# Side-chain chemistry at a minibinder interface with a STAS domain

The site on this STAS domain protein from *Piscirickettsia salmonis* poses a mixed chemical problem. Hydrophobic helical surfaces lie among polar and charged groups, and a binder must cover the former while accommodating the latter.

Target sequence: MVMQQQCFDQAEHQAELAKSESTTGFALKGEISFKTVNGLWQQSLVLFADMSGEAGDDLQVDLAQVTLLDSAGLGLLVAWKKWAQARQLVVCYRAAPTSVKTLAVVNRVSLILAL

Starting minibinder, 71 residues: SKRREKLEKEHDKLAKEFFKLLPEHPELEFVEKTAVEAMLPLFNAKNDDDIEEALKNAKKFLKKVKKKVNQ

Here is the predicted structure of the unmutated complex.
Amino acid sequence: MVMQQQCFDQAEHQAELAKSESTTGFALKGEISFKTVNGLWQQSLVLFADMSGEAGDDLQVDLAQVTLLDSAGLGLLVAWKKWAQARQLVVCYRAAPTSVKTLAVVNRVSLILAL
Amino acid sequence: SKRREKLEKEHDKLAKEFFKLLPEHPELEFVEKTAVEAMLPLFNAKNDDDIEEALKNAKKFLKKVKKKVNQ
């Protein structure tokens, strides 16, 4: 049984990280929160695994379909930035909803996240 | 559950404290790196006990970071 350690509510809260048509494009969808960041982080370890770019490869993450994001979600976005930095990649967040941008401003991370 | 909700609130408070430190010390890249490394065990938590332990450790890191940046 592979389920116990990943019993956090990712599927129930409809959170998803998915590869888009481009090799460096991804979409983040649904509720990105304390309840879902564990599953999303684990998915990203698999999905981002082939991103060992050099010379300015960008990891594009589209946020247009994010329906809710809390402080844990902000933490995930910051952690992805640092994960990429350690591998000489650049994470670019695109199409963030107004609610996400507002939360980033209130929590003083909008410049770090380039939102 | 009530335990998970309590842990969520504790996490929210802790995360906001780390976020406040980031722009106050833009020249201190280690603050941002340390904050992420303190929170990574939370992303790998398998249950509420792991979450609670990760939060306790992250609180200790926050105290150390605050002490360092106030020097």

Nothing here is measured in a laboratory: the structures are predicted, and each effect is judged from the computed interface. Each step mutates the parent, the best binder so far, and its mutations are carried forward only if predicted binding improves.

## Lysine 33 to aspartate, leucine 42 to phenylalanine

This variant is predicted to bind better and becomes the parent. On binder helix 2, Lys33 has no lasting partner, whereas Asp33 forms a salt bridge with target Lys82. Position 42 only grazes target Asn38 either way, so charge reversal is the likelier, though unisolated, cause.

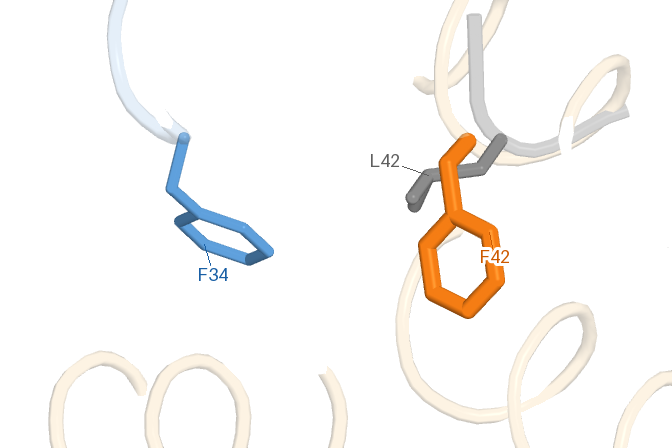
Leucine 42 to phenylalanine near target Phe34, with the old side chain gray, the new orange and target residues blue. In every panel, a dashed line is a polar contact in that particular model; the discussion ignores those that don't recur across predictions.

## Leucine 7 to valine, proline 23 to aspartate

Predicted binding is much weaker. On binder helix 1, position 7 still brushes target Phe34, while Asp23 keeps proline's contact with target Arg108 and adds a salt bridge. These contacts do not explain the loss.

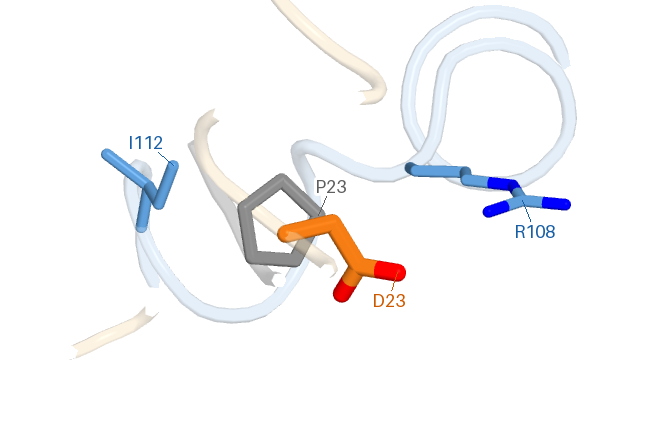
Proline 23 to aspartate beside target Arg108 and Ile112.

## Phenylalanine 19 to isoleucine, lysine 20 to tryptophan, leucine 22 to valine, leucine 40 to methionine

The combination is predicted to be severely damaging. Binder Phe19 lies against target Ser71, Leu74, Gly75, Asn107 and Val109; isoleucine reaches only Asn107. Binder Val22 loses target Ile112. Smaller side chains probably leave this patch underfilled, although binder Trp20 now rests on target Arg108 and Met40 retains target Trp41.

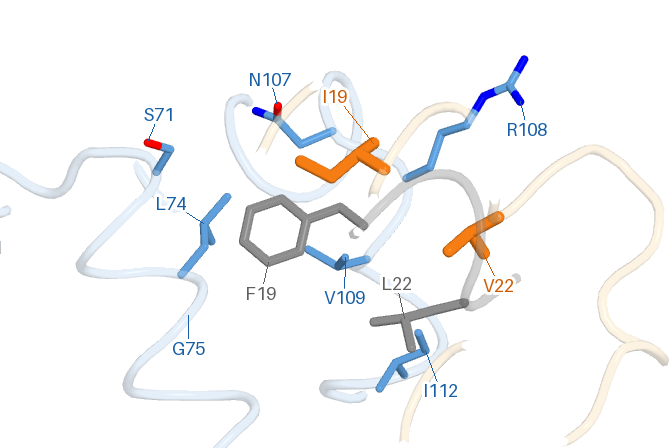
Phenylalanine 19 to isoleucine and leucine 22 to valine near target Leu74, Asn107 and Ile112.

## Leucine 7 to lysine, glutamate 29 to tryptophan, glutamate 32 to lysine, phenylalanine 43 to glutamine

This variant is predicted to bind far worse and cannot be placed reliably. Binder Phe43 normally covers target Val37, Trp41, Leu76 and Ala79, a hydrophobic surface that presumably suits glutamine poorly. Binder Lys32 may also repel target Lys82, glutamate's former partner.

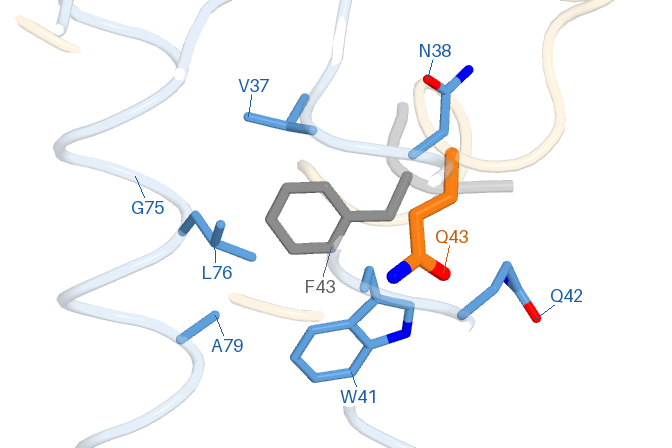
Phenylalanine 43 to glutamine, overlaid on the parent's pose, near target Val37, Trp41 and Leu76.

## Phenylalanine 19 to valine, glutamate 32 to leucine, methionine 39 to isoleucine, alanine 45 to glutamine

These mutations are predicted to diminish binding sharply. No dependable complex emerges. Plausible costs are the binder's lost Phe19 ring and its lost salt bridge from Glu32 to target Lys82, though the contacts of binder Met39 with target Gly75 and binder Ala45 with target Asn38 may also suffer.

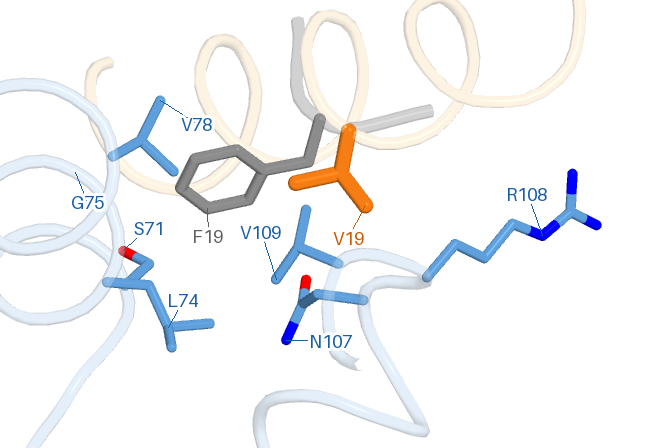
Phenylalanine 19 to valine, overlaid on the parent's pose, near target Leu74, Gly75 and Val109.

## Lysine 16 to asparagine, phenylalanine 19 to lysine, leucine 22 to valine, glutamate 32 to tyrosine

Predicted binding is far weaker, and the binder's placement is uncertain. Its Lys19 would bring a charge against target Leu74 and Val109, probably at a high desolvation cost, while its Tyr32 cannot keep glutamate's salt bridge.

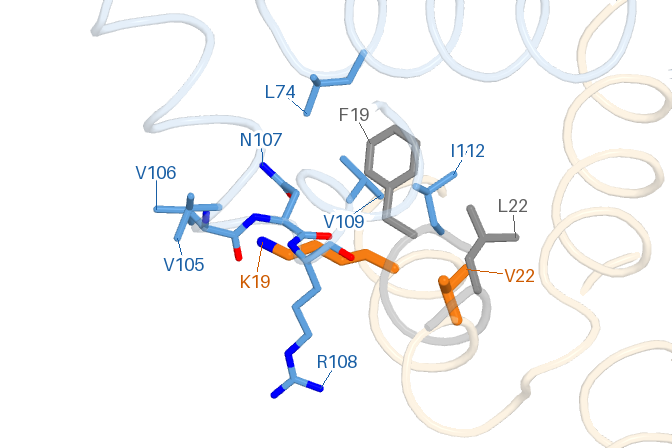
Phenylalanine 19 to lysine and leucine 22 to valine, overlaid on the parent's pose, near target Leu74, Val109 and Ile112.

## Leucine 7 to valine, proline 23 to phenylalanine, leucine 40 to phenylalanine, phenylalanine 43 to tyrosine

The set is predicted to be highly damaging. Binder position 40 moves from target Trp41 to Gly75, and binder Tyr43 keeps Trp41 but leaves target Val37, Leu76 and Ala79. The binder shifts, separating its Asp33 from target Lys82, which suggests that the added bulk fits poorly.

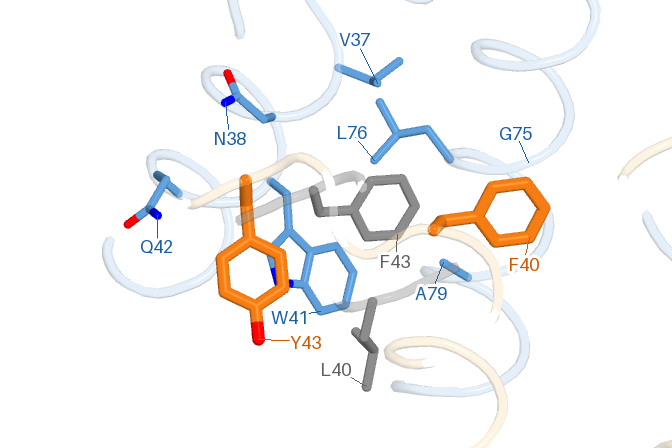
Phenylalanine 43 to tyrosine and leucine 40 to phenylalanine around target Trp41, Gly75 and Leu76.

## Glutamate 8 to tyrosine, alanine 15 to serine, proline 23 to glycine, phenylalanine 42 to threonine

Together these are predicted to boost binding, and the variant becomes the parent. On binder helix 1, Tyr8 keeps the contact with target Phe34 while removing a negative charge near target Asp70, plausibly relieving repulsion. The other new residues touch little or nothing, although binder Val36 gains target Val78 and binder Phe43 gains target Gly75. No mutation can be credited alone.

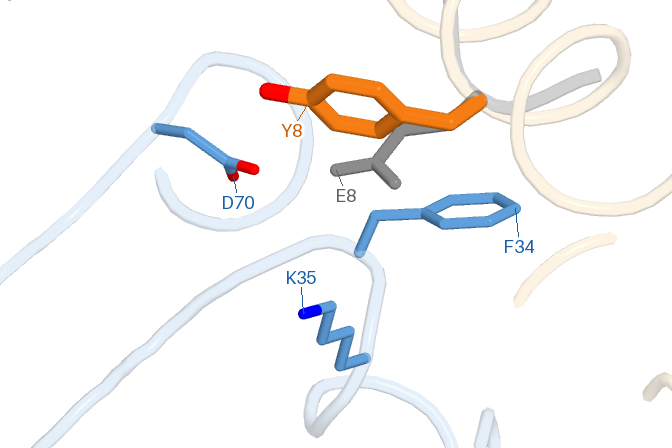
Glutamate 8 to tyrosine beside target Phe34, Lys35 and Asp70.

## Tyrosine 8 to glutamate, serine 15 to alanine

This partial reversal is predicted to bind much worse. Binder Glu8 again approaches target Asp70, and salt bridges from binder Glu29 and Glu32 disappear. Position 15 only skims target Ser71 either way, so renewed repulsion is the more evident explanation, though the mutations remain unseparated.

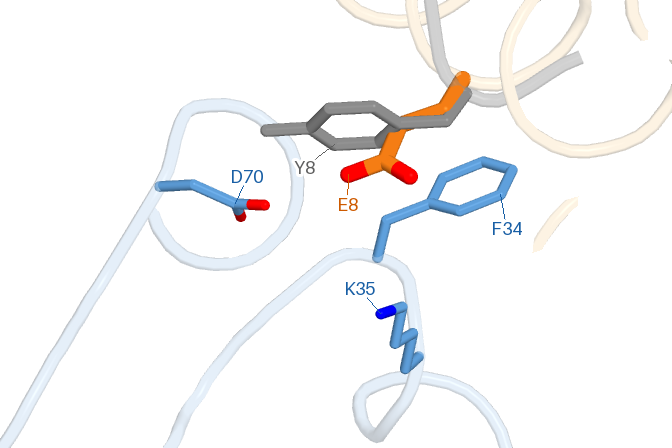
Tyrosine 8 to glutamate beside target Phe34, Lys35 and Asp70.

## Lysine 16 to alanine, glutamate 32 to aspartate, valine 36 to phenylalanine, leucine 40 to tyrosine

Much weaker binding is predicted, with no trustworthy arrangement of the chains. Binder Val36 nestles against target Val78, Ala79 and Lys82, and binder Leu40 against target Trp41. Aromatic replacements may crowd these surfaces, while the shorter aspartate may fall short of target Lys81.

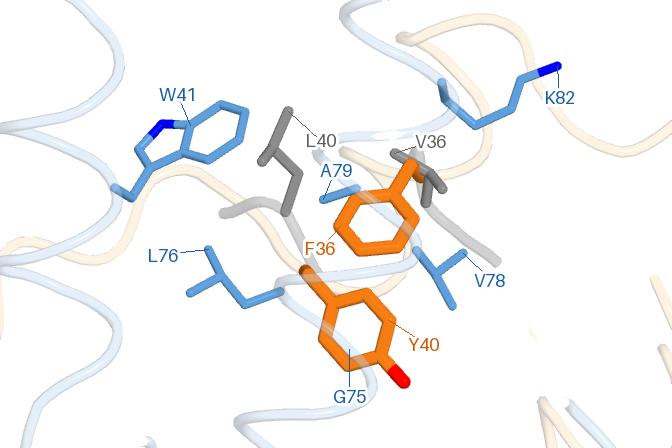
Valine 36 to phenylalanine and leucine 40 to tyrosine, overlaid on the parent's pose, near target Trp41, Val78 and Ala79.

## Lysine 16 to alanine, lysine 46 to threonine

The pair is predicted to diminish binding greatly, leaving the complex ill defined. Binder Lys16 scarcely reaches target Asn107, and Lys46, in a binder loop, has no persistent partner, so the contacts offer no explanation.

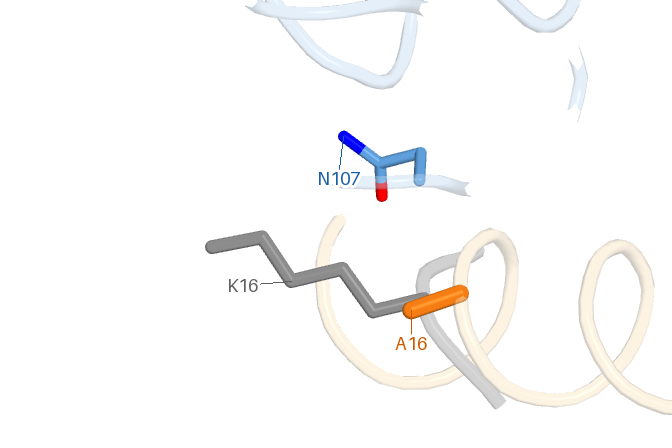
Lysine 16 to alanine near target Asn107.

## Leucine 22 to alanine, glycine 23 to lysine, valine 36 to glutamate, leucine 40 to aspartate

This variant is predicted to bind far worse and lacks a reliable orientation. Carboxylates at binder positions 36 and 40 would face target Val78, Ala79 and Trp41, probably shedding water without compensation. Binder Ala22 also lacks leucine's reach toward target Val109 and Ile112.

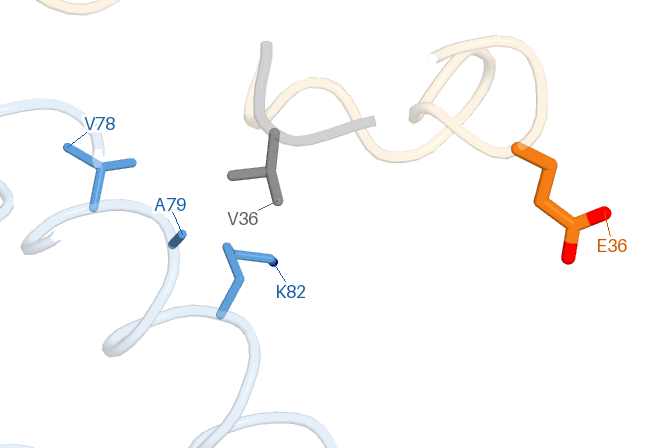
Valine 36 to glutamate, overlaid on the parent's pose, near target Val78, Ala79 and Lys82.

## Serine 15 to valine, asparagine 44 to histidine

These mutations are predicted to be strongly damaging. Binder His44 preserves hydrogen bonds to target Trp41 and Gln42. Binder Val15 now presses on target Ser71, which binder Phe19 leaves, and the binder's Glu29 and Glu32 salt bridges vanish. Branched valine may disturb how helix 1 sits.

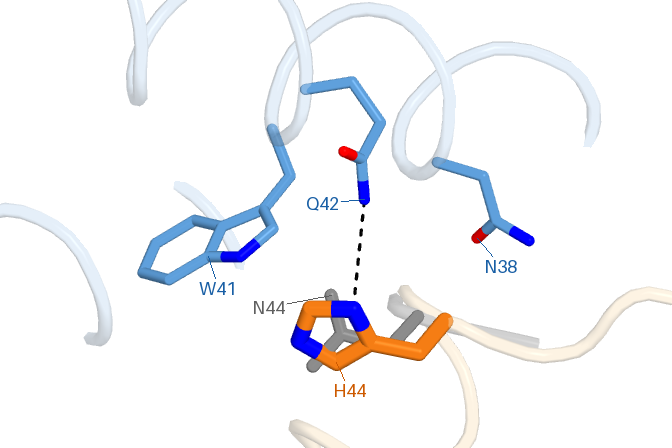
Asparagine 44 to histidine beside target Asn38, Trp41 and Gln42.

## Aspartate 33 to glutamate, leucine 40 to arginine, alanine 45 to glutamate, aspartate 48 to leucine

Predicted binding weakens steeply, and no convincing complex forms. Binder Arg40 would replace hydrophobic contact with target Trp41 by a positive charge near target Lys82, a plausible liability, although the other mutations may contribute.

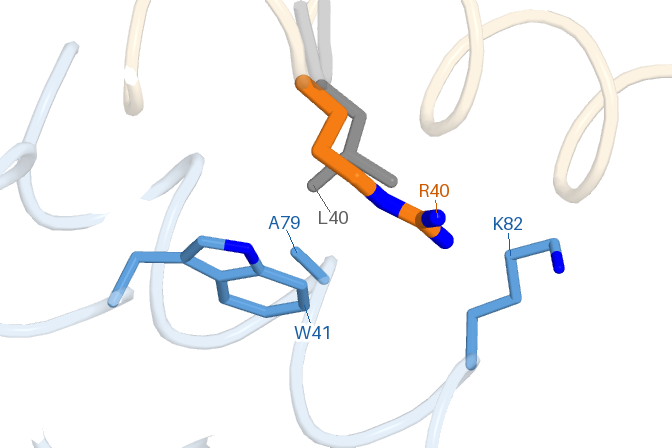
Leucine 40 to arginine near target Trp41, Ala79 and Lys82.

## Tyrosine 8 to threonine, phenylalanine 19 to isoleucine, leucine 22 to valine, asparagine 44 to leucine

The combination is predicted to bind much worse. Binder Thr8 retains target Phe34, but binder Ile19 keeps only target Leu74 and Asn107, and binder Val22 hardly reaches target Val109 and Ile112. Leucine forfeits asparagine's hydrogen bonds, and binder Asp12 loses its bond to target Ser71 while nearing target Asp70. Packing and polar losses probably accumulate.

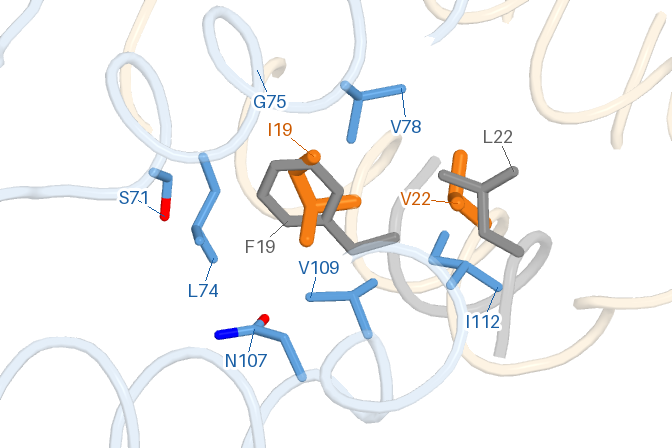
Phenylalanine 19 to isoleucine and leucine 22 to valine near target Leu74, Val109 and Ile112.

## Phenylalanine 19 to methionine, glutamate 32 to aspartate, leucine 40 to methionine, phenylalanine 43 to leucine

The set is predicted to diminish binding severely. Binder Met19 loses target Ser71 and Gly75. Binder Leu43 keeps nonpolar contact only with target Trp41, while binder Met40 moves onto target Val37, Gly75 and Leu76. Salt bridges to target Lys81 and Lys82 also disappear, suggesting that shape and reach matter even when hydrophobicity and charge are conserved.

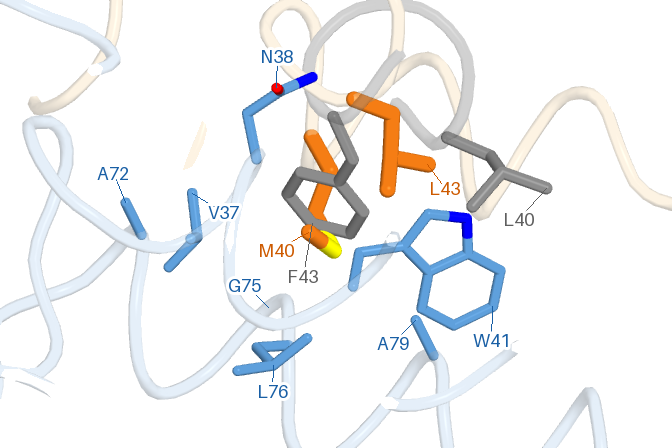
Phenylalanine 43 to leucine and leucine 40 to methionine around target Val37, Trp41 and Leu76.

## The best design and what the target favors

The best design carries lysine 33 to aspartate, glutamate 8 to tyrosine, alanine 15 to serine, proline 23 to glycine and leucine 42 to threonine, the last by way of phenylalanine. It is predicted to bind far better than the start, with a confidently modelled interface.

Final sequence: SKRREKLYKEHDKLSKEFFKLLGEHPELEFVEDTAVEAMLPTFNAKNDDDIEEALKNAKKFLKKVKKKVNQ

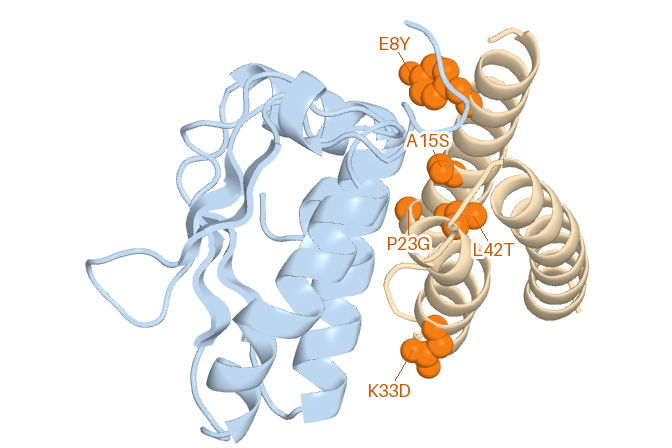
The final complex, with the target pale blue, the binder pale orange and side chains that differ from the start as orange spheres.

The predictions favor phenylalanine anchors at binder position 19, against target Leu74 and Val109, and position 43, against target Val37, Trp41 and Leu76. Aliphatic Leu22, Val36 and Leu40 complete the binder's hydrophobic face. Around it, they favor acids at binder positions 29, 32 and 33 facing target Lys81 and Lys82, hydrogen bonding from binder Asp12 and Asn44, and uncharged Tyr8 on target Phe34, together with a small serine at binder position 15.

Because the mutations come in groups, these preferences are inferences. The predictions argue against shrinking the anchors, adding charge or bulk to the hydrophobic face, and placing an acid beside target Asp70.